# A two-helix minibinder against a LAGLIDADG homing endonuclease domain

The site posed a problem of mixed chemistry: a largely helical patch of nonpolar side chains, bordered by arginines and acidic residues. A binder had to cover the patch while accommodating those charges. The target was a LAGLIDADG homing endonuclease domain-containing protein from Actinomycetota, and the binder had 63 residues. All structures and binding effects described here were computed, not measured.

Target sequence: MARRAGRLHVAGAMLYWAEGDKGSRNSARLTNSDPDLLVMFVRFLRTYFELPNEKLRVTCNLFADHLDRQVEIEQFWLDLLELPRTCLCKSSVNVYSKYSQKKRRNKLPYGTTRVGVNSTQVVQSIYGSIQEYGGFERPDWLD

Starting binder: QKKEEIDKKLDELIEELPEAFRQVILVYQGSNGPDPPIFYKLKKKVRKAVYKVVKFMLEHQKQ

Structure prediction before any mutation:
């Protein structure tokens, strides 16, 4: 049963619609470069699903030119989200960044990071809330 | 008094989200192929509204 009380619930559900991964029935995941969106998503999860830290997974997505700062970038995200390193998954490095020859670290100084939880219950609750706030029904989203 | 003004402003911002989202859903439900250009403009509008709410909440809930 989805909790719909309060401003954070609306904000979190709509944030998930705007920026979250909507293709999975088993994982609720948000990937973004904006620290504030990830902070809000984690706060939403903690507030409405009472998730212990050990249920949260953090994956940093880096370009090859971030590698000399990998530990710094990982710690930035962990400190920001107030999560221990045990929540950190193996970081993803975009190996074809060397083919593009792009200066991506200047535009994304901390890369992007994915935060997620593997829980069908969380996914179903979020999708139900999105449908309720939007005033429509899409049963195929819940399947 | 200042807290009341912040709460009222936050409520106004949050009430915009479902309506903006509803407009995007109406466009999405009418499409069976690649997203049309208008869909991207509407989605950008919802993202801006969401960002506005997120930034406002973090600014005033940290205090």
């Amino acid at each position: 049963m989805a909790r719909r009380a309060g401003r954070l619930h609306v904000a979190g559900a709509m944030l998930y619609w705007a920026e979250g991964d909507k293709g999975s029935r088993n994982s609720a995941r948000l990937t973004n470069s904006d620290p504030d969106l990830l902070v809000m998503f984690v706060r939403f999860l903690r507030t409405y699903f009472e998730l212990p830290n050990e249920k949260l997974r953090v994956t940093c997505n880096l370009f090859a030119d971030h590698l000399d700062r990998q530990v710094e970038i990982e710690q930035f995200w962990l400190d920001l989200l107030e999560l221990p390193r045990t929540c950190l998954c193996k970081s993803s490095v975009n190996v074809y960044s060397k083919y593009s020859q792009k200066k991506r670290r200047n535009k994304l100084p901390y890369g992007t990071t994915r935060v997620g939880v593997n829980s069908t219950q969380v996914v179903q609750s979020i999708y139900g809330s999105i449908q309720e706030y939007g005033g429509f029904e899409r049963p195929d989203w819940l399947d | 008094q200042k807290k009341e003004e912040i709460d009222k402003k936050l409520d106004e911002l949050i009430e915009e989200l479902p309506e903006a989202f509803r407009q995007v859903i109406l466009v999405y439900q009418g499409s069976n192929g690649p997203d049309p250009p208008i869909f991207y403009k509407l989605k950008k509008k919802v993202r801006k509204a969401v960002y506005k709410v997120v930034k406002f909440m973090l600014e005033h809930q940290k205090q």

Each variant was built on, and compared with, the best design so far, called the reference. Edited residues belong to the binder and their contact partners to the target.

## Helix 1 and the C-terminal loop

Variant 1 carried valine in place of Ile14, which lay against target Arg7 and Val10, and asparagine in place of Gln61, which grazed Arg43. The predicted binding outlook was strongly positive, and this became the reference. Both new residues kept the old contacts, while binder Leu17 and Pro18 reached Val10 and binder Lys43 reached Trp17. The smaller valine may have let the helices settle closer, although neither edit was tested alone.

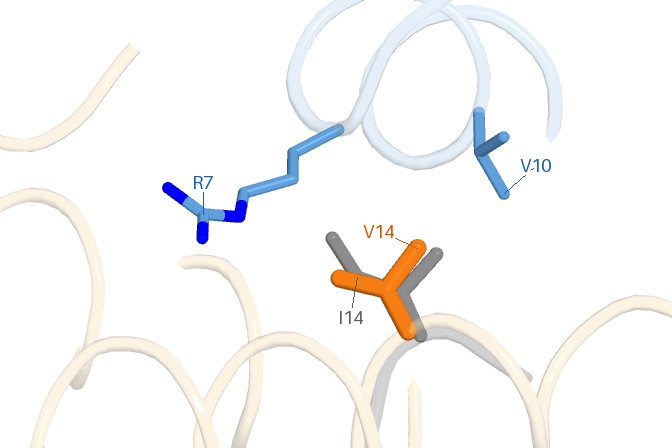
Valine in place of Ile14 beside Arg7 and Val10, with the old side chain gray, the new one orange and target residues blue. The close-ups each come from a single predicted structure, whose polar contacts are dashed; only those that persist from model to model count as bonds in the text.

## The aromatic pocket and its surroundings

Variant 2 put leucine in place of Phe21, which filled a pocket of target Met14, Trp17, Ile130, Tyr133, Gly134 and Phe136, and glutamate in place of Arg22, which hydrogen-bonded to the Tyr133 backbone. It also had methionine in place of Val50 (against Met14 and Leu15) and isoleucine in place of Leu58 (against Asp36 and Met40). Incorporating these edits was predicted to reduce affinity. Leu21 lost Ile130, Tyr133 and Phe136, Glu22 lost the hydrogen bond, Met50 lost Met14, and binder Tyr51 left Glu19, although Ile58 added Val39. An underfilled pocket was one plausible cause.

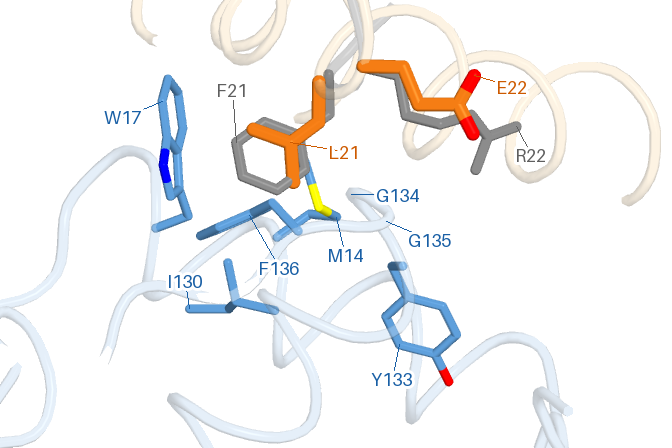
Leucine in place of Phe21 and glutamate in place of Arg22, near Met14, Trp17, Tyr133 and Gly134.

Variant 3 had tyrosine in place of Lys43, which rested on target Trp17, and asparagine in place of Gln63, which skimmed Arg7, Leu8, Arg43 and Thr47. With these edits, the modelled binder gripped more tightly, and it became the reference. Tyr43 kept Trp17 and hydrogen-bonded to the Ala18 backbone. Asn63 touched Leu8 and formed hydrogen bonds to Arg43 and, through its backbone, Arg7. Firmer anchoring at both ends of helix 2 probably helped.

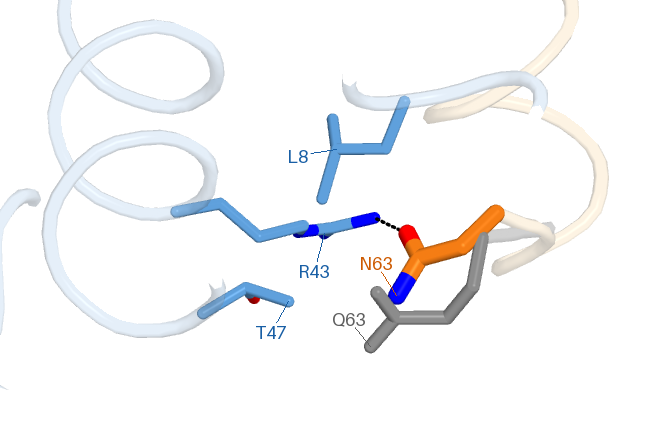
Asparagine in place of Gln63, near Leu8, Arg43 and Thr47.

Variant 4 placed tyrosine in place of Phe21, in the pocket, and isoleucine in place of Val54, which touched target Asp36, Leu37 and Met40. Predicted binding held steady, and the reference was retained. Tyr21 kept the pocket contacts except Phe136, and Ile54 added Leu15. Both positions apparently tolerated a slightly larger side chain.

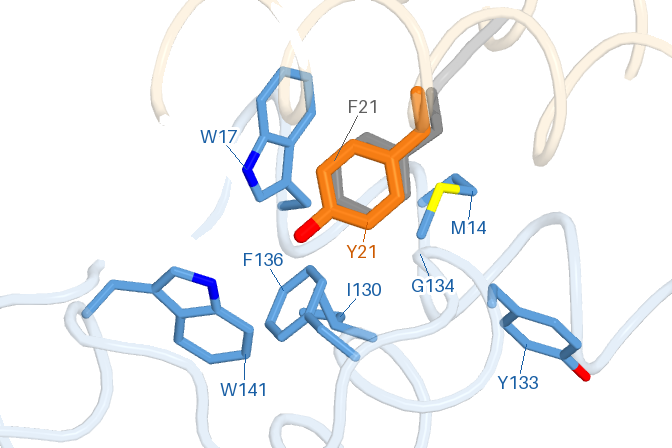
Tyrosine in place of Phe21, among Met14, Trp17, Ile130, Tyr133 and Phe136.

## The flanks of the nonpolar patch

Variant 5 introduced asparagine in place of Asp11 (salt-bridged to target Arg7), aspartate in place of Glu15 (no steady contact), leucine in place of Pro18 (against Val10) and arginine in place of Lys55 (salt-bridged to Asp34 and Asp36). Binding was predicted to be better, and all these edits were carried forward. Asn11 hydrogen-bonded to Arg7, Arg55 kept the salt bridges, Leu18 added Tyr133, and Asp15 stayed free. Nearby contacts shifted, with binder Phe21 leaving Phe136. Replacing proline may have steadied helix 1 while covering more nonpolar surface, but that edit was not isolated.

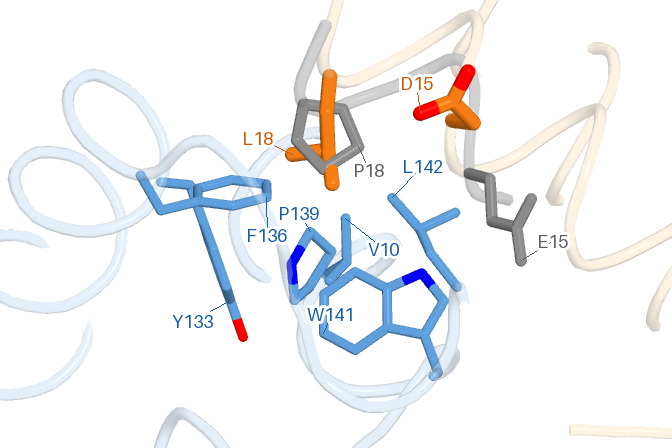
Leucine in place of Pro18 and aspartate in place of Glu15, with Val10, Tyr133 and Trp141.

Variant 6 had lysine in place of Arg47, which paired with target Glu19, and leucine in place of Val50, which touched Met14 and Leu15. The computed outlook was neutral, so neither edit was kept. Lys47 preserved the salt bridge and Leu50 added Ala11, suggesting that chemical class mattered more here than exact shape.

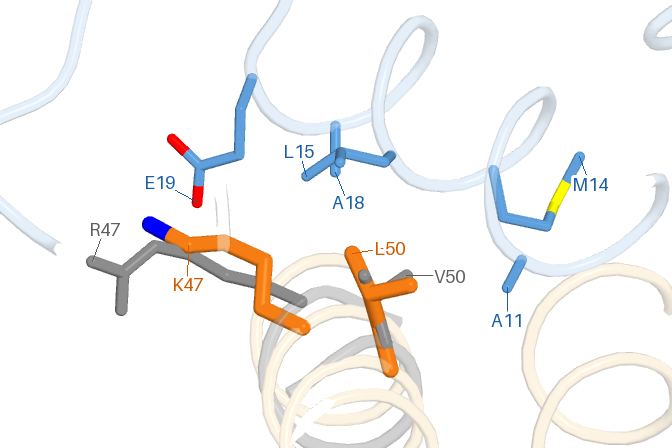
Leucine in place of Val50 and lysine in place of Arg47, facing Ala11, Met14, Leu15 and Glu19.

Variant 7 combined proline in place of Asp15 (no steady contact), asparagine in place of Tyr51 (against target Glu19 and Leu37), glutamate in place of Val54 (against Asp36, Leu37 and Met40) and glutamine in place of Asn63 (bonded to Arg7 and Arg43). Incorporating them sharply reduced predicted affinity. No reliable bound arrangement emerged, so contacts could not be assigned. Proline could have disrupted helix 1, and Glu54 would have brought negative charge into nonpolar surroundings beside Asp36.

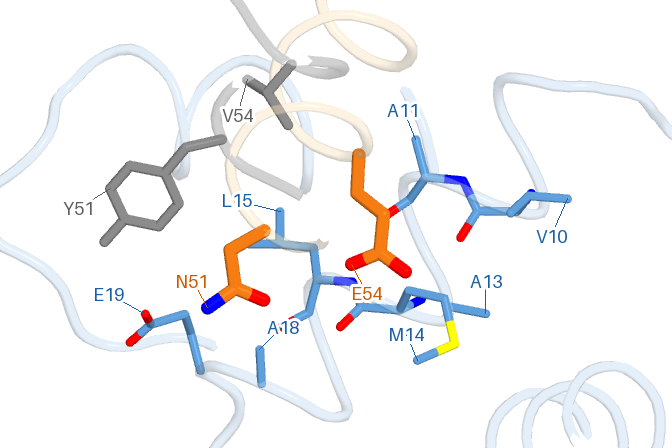
Asparagine in place of Tyr51 and glutamate in place of Val54, laid onto the reference pose with Met14, Leu15 and Glu19.

Variant 8 used isoleucine in place of Leu17 (against target Met14), Leu18 (against Val10 and Tyr133) and Tyr43 (against Trp17 and Ala18), with arginine in place of Tyr51 (against Glu19 and Leu37). The binder was expected to grip about as tightly as the reference, which stood. The isoleucines retained most nonpolar contacts, though Ala18 and its hydrogen bond were lost. Arg51 kept Leu37 and took over the Glu19 salt bridge from binder Arg47, probably an even exchange.

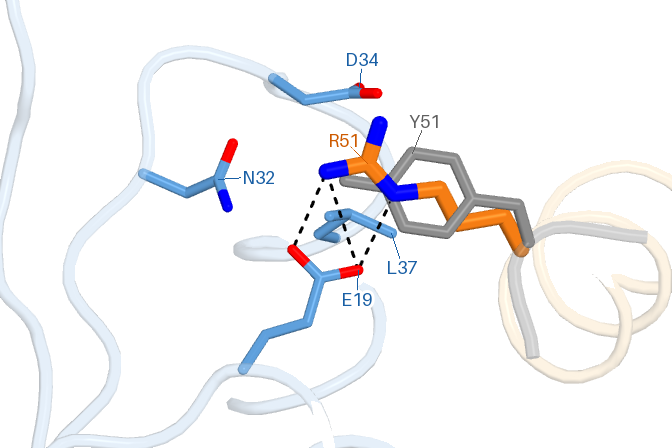
Arginine in place of Tyr51, near Glu19, Asp34 and Leu37.

## Helix 1 along the target's C-terminal region

Variant 9 had glutamine in place of Asp15, which lacked a steady partner, and tyrosine in place of Phe21, in the pocket. Modelled binding stayed level with the reference. Gln15 touched target Leu142 and hydrogen-bonded to Arg138, and Tyr21 hydrogen-bonded to the Ile130 backbone. These bonds may only have replaced bonds to water.

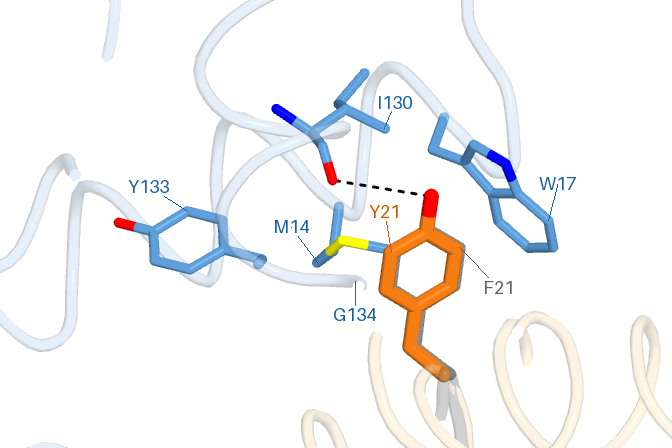
Tyrosine in place of Phe21, with Trp17, Ile130 and Tyr133.

Variant 10 carried serine in place of Asn11 (bonded to target Arg7), asparagine in place of Asp15 (no steady contact), aspartate in place of Leu17 (against Met14) and phenylalanine in place of Leu58 (against Asp36 and Met40). With these edits, predicted binding was far poorer, and the binder could not be placed reliably. A charge against Met14 or crowding at position 58 could have been responsible.

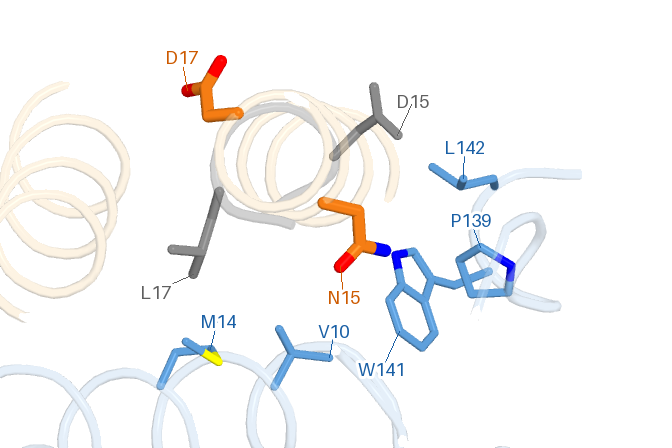
Aspartate in place of Leu17 and asparagine in place of Asp15, laid onto the reference pose near Val10, Met14 and Trp141.

## The Arg7 edge and the core

Variant 11 put asparagine in place of Asp7, which held target Arg7 by a salt bridge and a backbone hydrogen bond, and isoleucine in place of Val54, against Asp36, Leu37 and Met40. The predicted outlook was neutral, leaving the reference unchanged. Asn7 hydrogen-bonded to Arg7 and Ile54 again added Leu15. An uncharged polar partner seemed sufficient for Arg7.

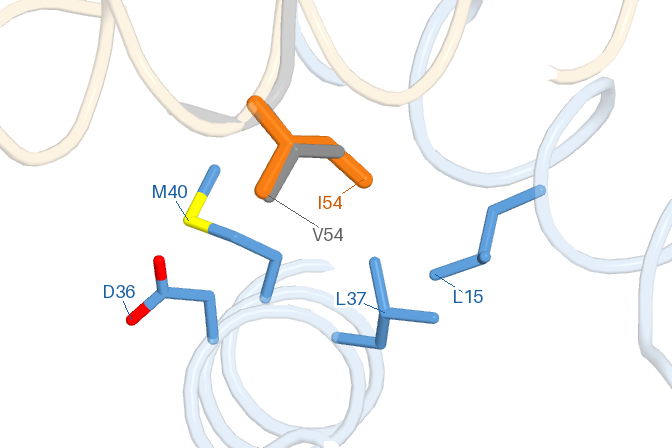
Isoleucine in place of Val54, facing Leu15, Asp36, Leu37 and Met40.

Variant 12 had asparagine in place of Asp7 (paired with target Arg7), tyrosine in place of Phe21 (in the pocket), alanine in place of Val24 (against Trp17) and leucine in place of Val50 (against Met14 and Leu15). Incorporating them left computed affinity essentially unaltered. Asn7 and Leu50 kept the same partners, and Tyr21 bonded to the Ile130 backbone. Ala24 only brushed Trp17, but binder Ile25 moved onto that ring, perhaps compensating.

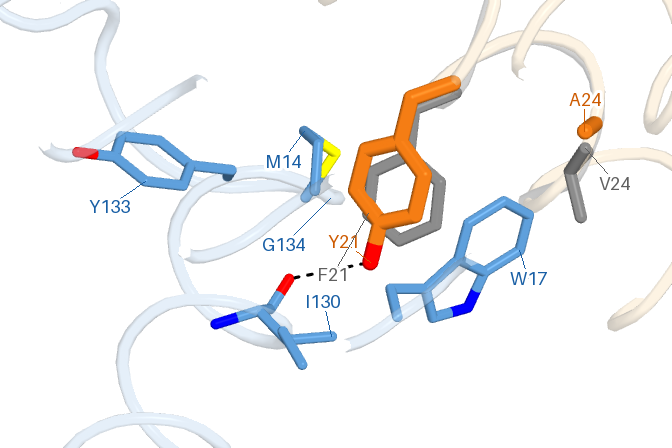
Tyrosine in place of Phe21 and alanine in place of Val24, near Met14, Trp17 and Ile130.

Variant 13 paired tyrosine in place of Phe21, in the pocket, with leucine in place of Val50, against target Met14 and Leu15. Its predicted grip matched that of the reference. Tyr21 traded nonpolar contact with Ile130 for a hydrogen bond to its backbone, and Leu50 found no new partner, consistent with little net change.

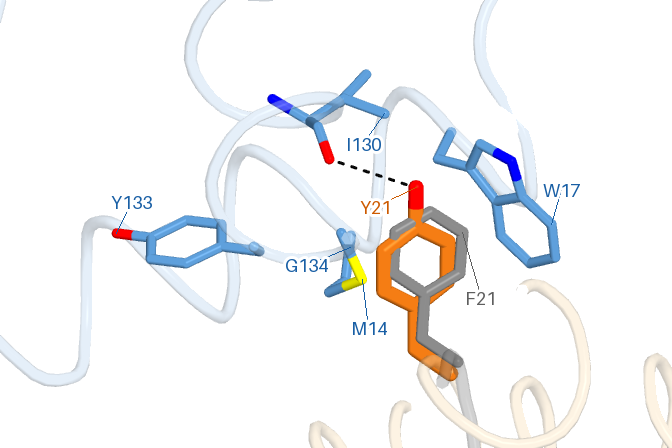
Tyrosine in place of Phe21, beside Met14, Ile130 and Gly134.

## Around Trp17

Variant 14 introduced glutamate in place of Val46, which lay against target Trp17, and isoleucine in place of Val53, which grazed Ala11. Predicted binding deteriorated relative to the reference. Glu46 made only glancing contact with Met14 and Trp17, binder Val24 also lost Trp17, and Ile53 remained marginal. The carboxylate probably loosened the nonpolar cluster around the tryptophan.

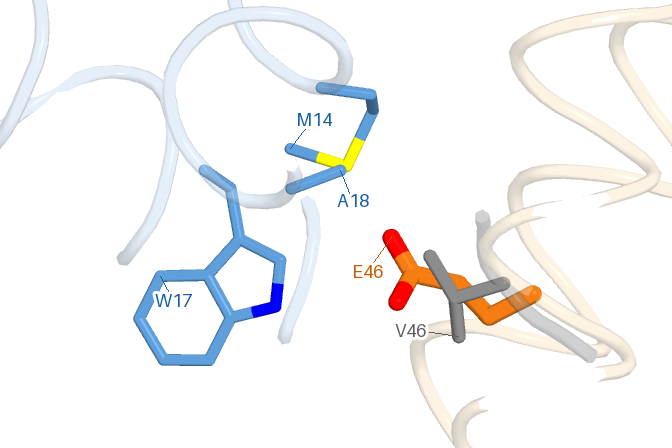
Glutamate in place of Val46, near Met14, Trp17 and Ala18.

Variant 15 combined asparagine in place of Asp7, the partner of target Arg7, with tyrosine in place of Phe21, in the pocket. Binding was predicted to be comparable, and the edits were not kept. Asn7 bonded to Arg7, while Tyr21 retained the pocket contacts and bonded to the Ile130 backbone. The hydroxyl again brought no evident advantage.

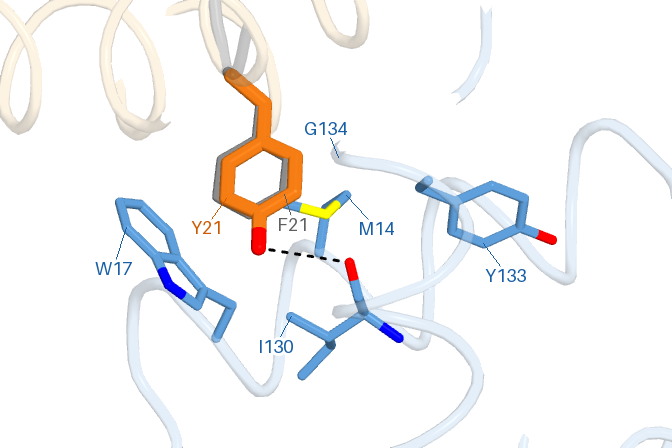
Tyrosine in place of Phe21, among Trp17, Ile130, Tyr133 and Gly134.

Variant 16 applied tyrosine in place of Phe21 (in the pocket) and isoleucine in place of Val54 (against target Asp36, Leu37 and Met40) to the current reference. The computed outlook was neutral, as in variant 4. Tyr21 bonded to the Ile130 backbone and Ile54 reached Leu15, but the original residues apparently filled these sites adequately.

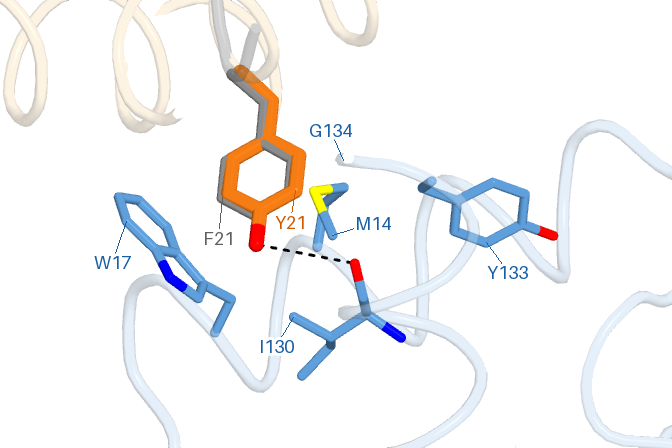
Tyrosine in place of Phe21, facing Met14, Trp17 and Ile130.

## The Val10 and Asp36 sides

Variant 17 carried phenylalanine in place of Val14 (against target Arg7 and Val10), tyrosine in place of Asp15 (no steady contact), methionine in place of Leu18 (against Val10 and Tyr133) and isoleucine in place of Val46 (against Trp17). Incorporating them was expected to reduce affinity, and the reference stood. Phe14 added Ala11 and Trp141, Tyr15 skimmed Leu142, Met18 exchanged Val10 for Met14 and Trp141, and Ile46 kept Trp17. Binder Asn63 lost its bond to Arg7. Despite the wider contact, bulk at position 14 may have disturbed the fit, in keeping with variant 1.

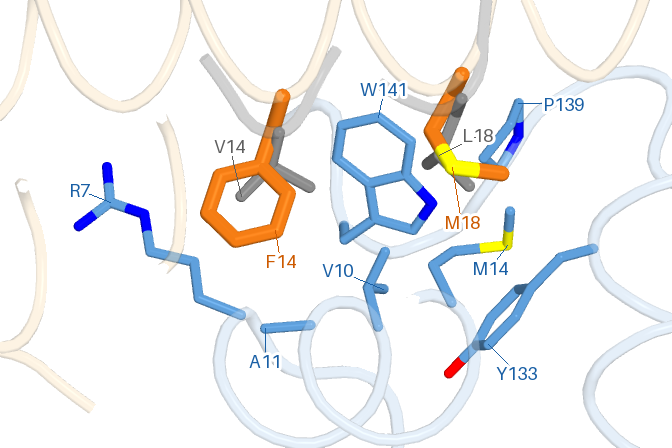
Phenylalanine in place of Val14 and methionine in place of Leu18, with Arg7, Val10, Tyr133 and Trp141.

Variant 18 had methionine in place of Asp7, which paired with target Arg7, and arginine in place of Leu58, which touched Asp36 and Met40. Once these edits were made, the modelled binder gripped more loosely than the reference. Met7 had no steady contact, Arg58 formed a salt bridge with Asp36 but left Met40, and binder Met57 lost Arg7 and Ala11. The new ion pair apparently did not offset those losses.

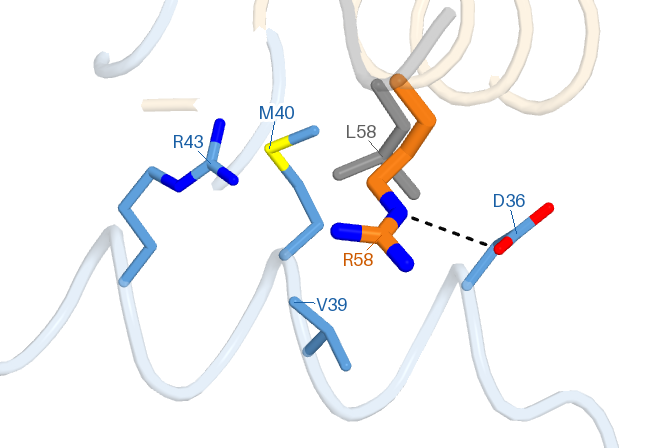
Arginine in place of Leu58, near Asp36, Val39, Met40 and Arg43.

## What the target wants from a binder

Variant 5 was the best design overall, with a confidently modelled interface and far better predicted binding than the start. It combined Asn11, Val14, Asp15, Leu18, Tyr43, Arg55, Asn61 and Asn63.

Final binder: QKKEEIDKKLNELVDELLEAFRQVILVYQGSNGPDPPIFYKLYKKVRKAVYKVVRFMLEHNKN

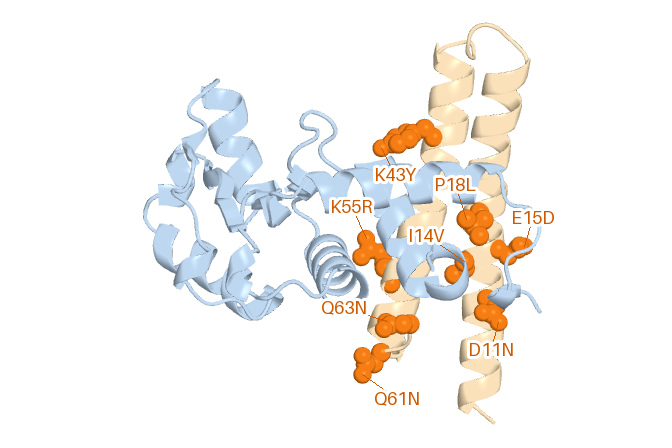
The final complex, with the target pale blue, the binder pale orange and side chains that differ from the start as orange spheres.

The predictions favored a nonpolar core over target Val10, Met14, Leu15, Trp17, Leu37 and Met40. This meant an aromatic ring at binder position 21, a compact valine at 14, aliphatic side chains at 17, 18, 46, 50 and 54, tyrosine or isoleucine at 43, and the retained Met57 and Leu58.

At the rim, they favored polar partners for target Arg7 at binder positions 7 and 11, asparagine at 63 for Arg43, a cation at 47 or 51 for Glu19, and a cation at 55 for Asp34 and Asp36.

They disfavored variants with acids at core positions 17, 46 or 54, proline within helix 1, a smaller side chain at 21, a bulky one at 14, or a replacement for Leu58. Because edits always came in groups, these individual assignments remained inferences. Extra contacts alone did not reliably improve predicted binding.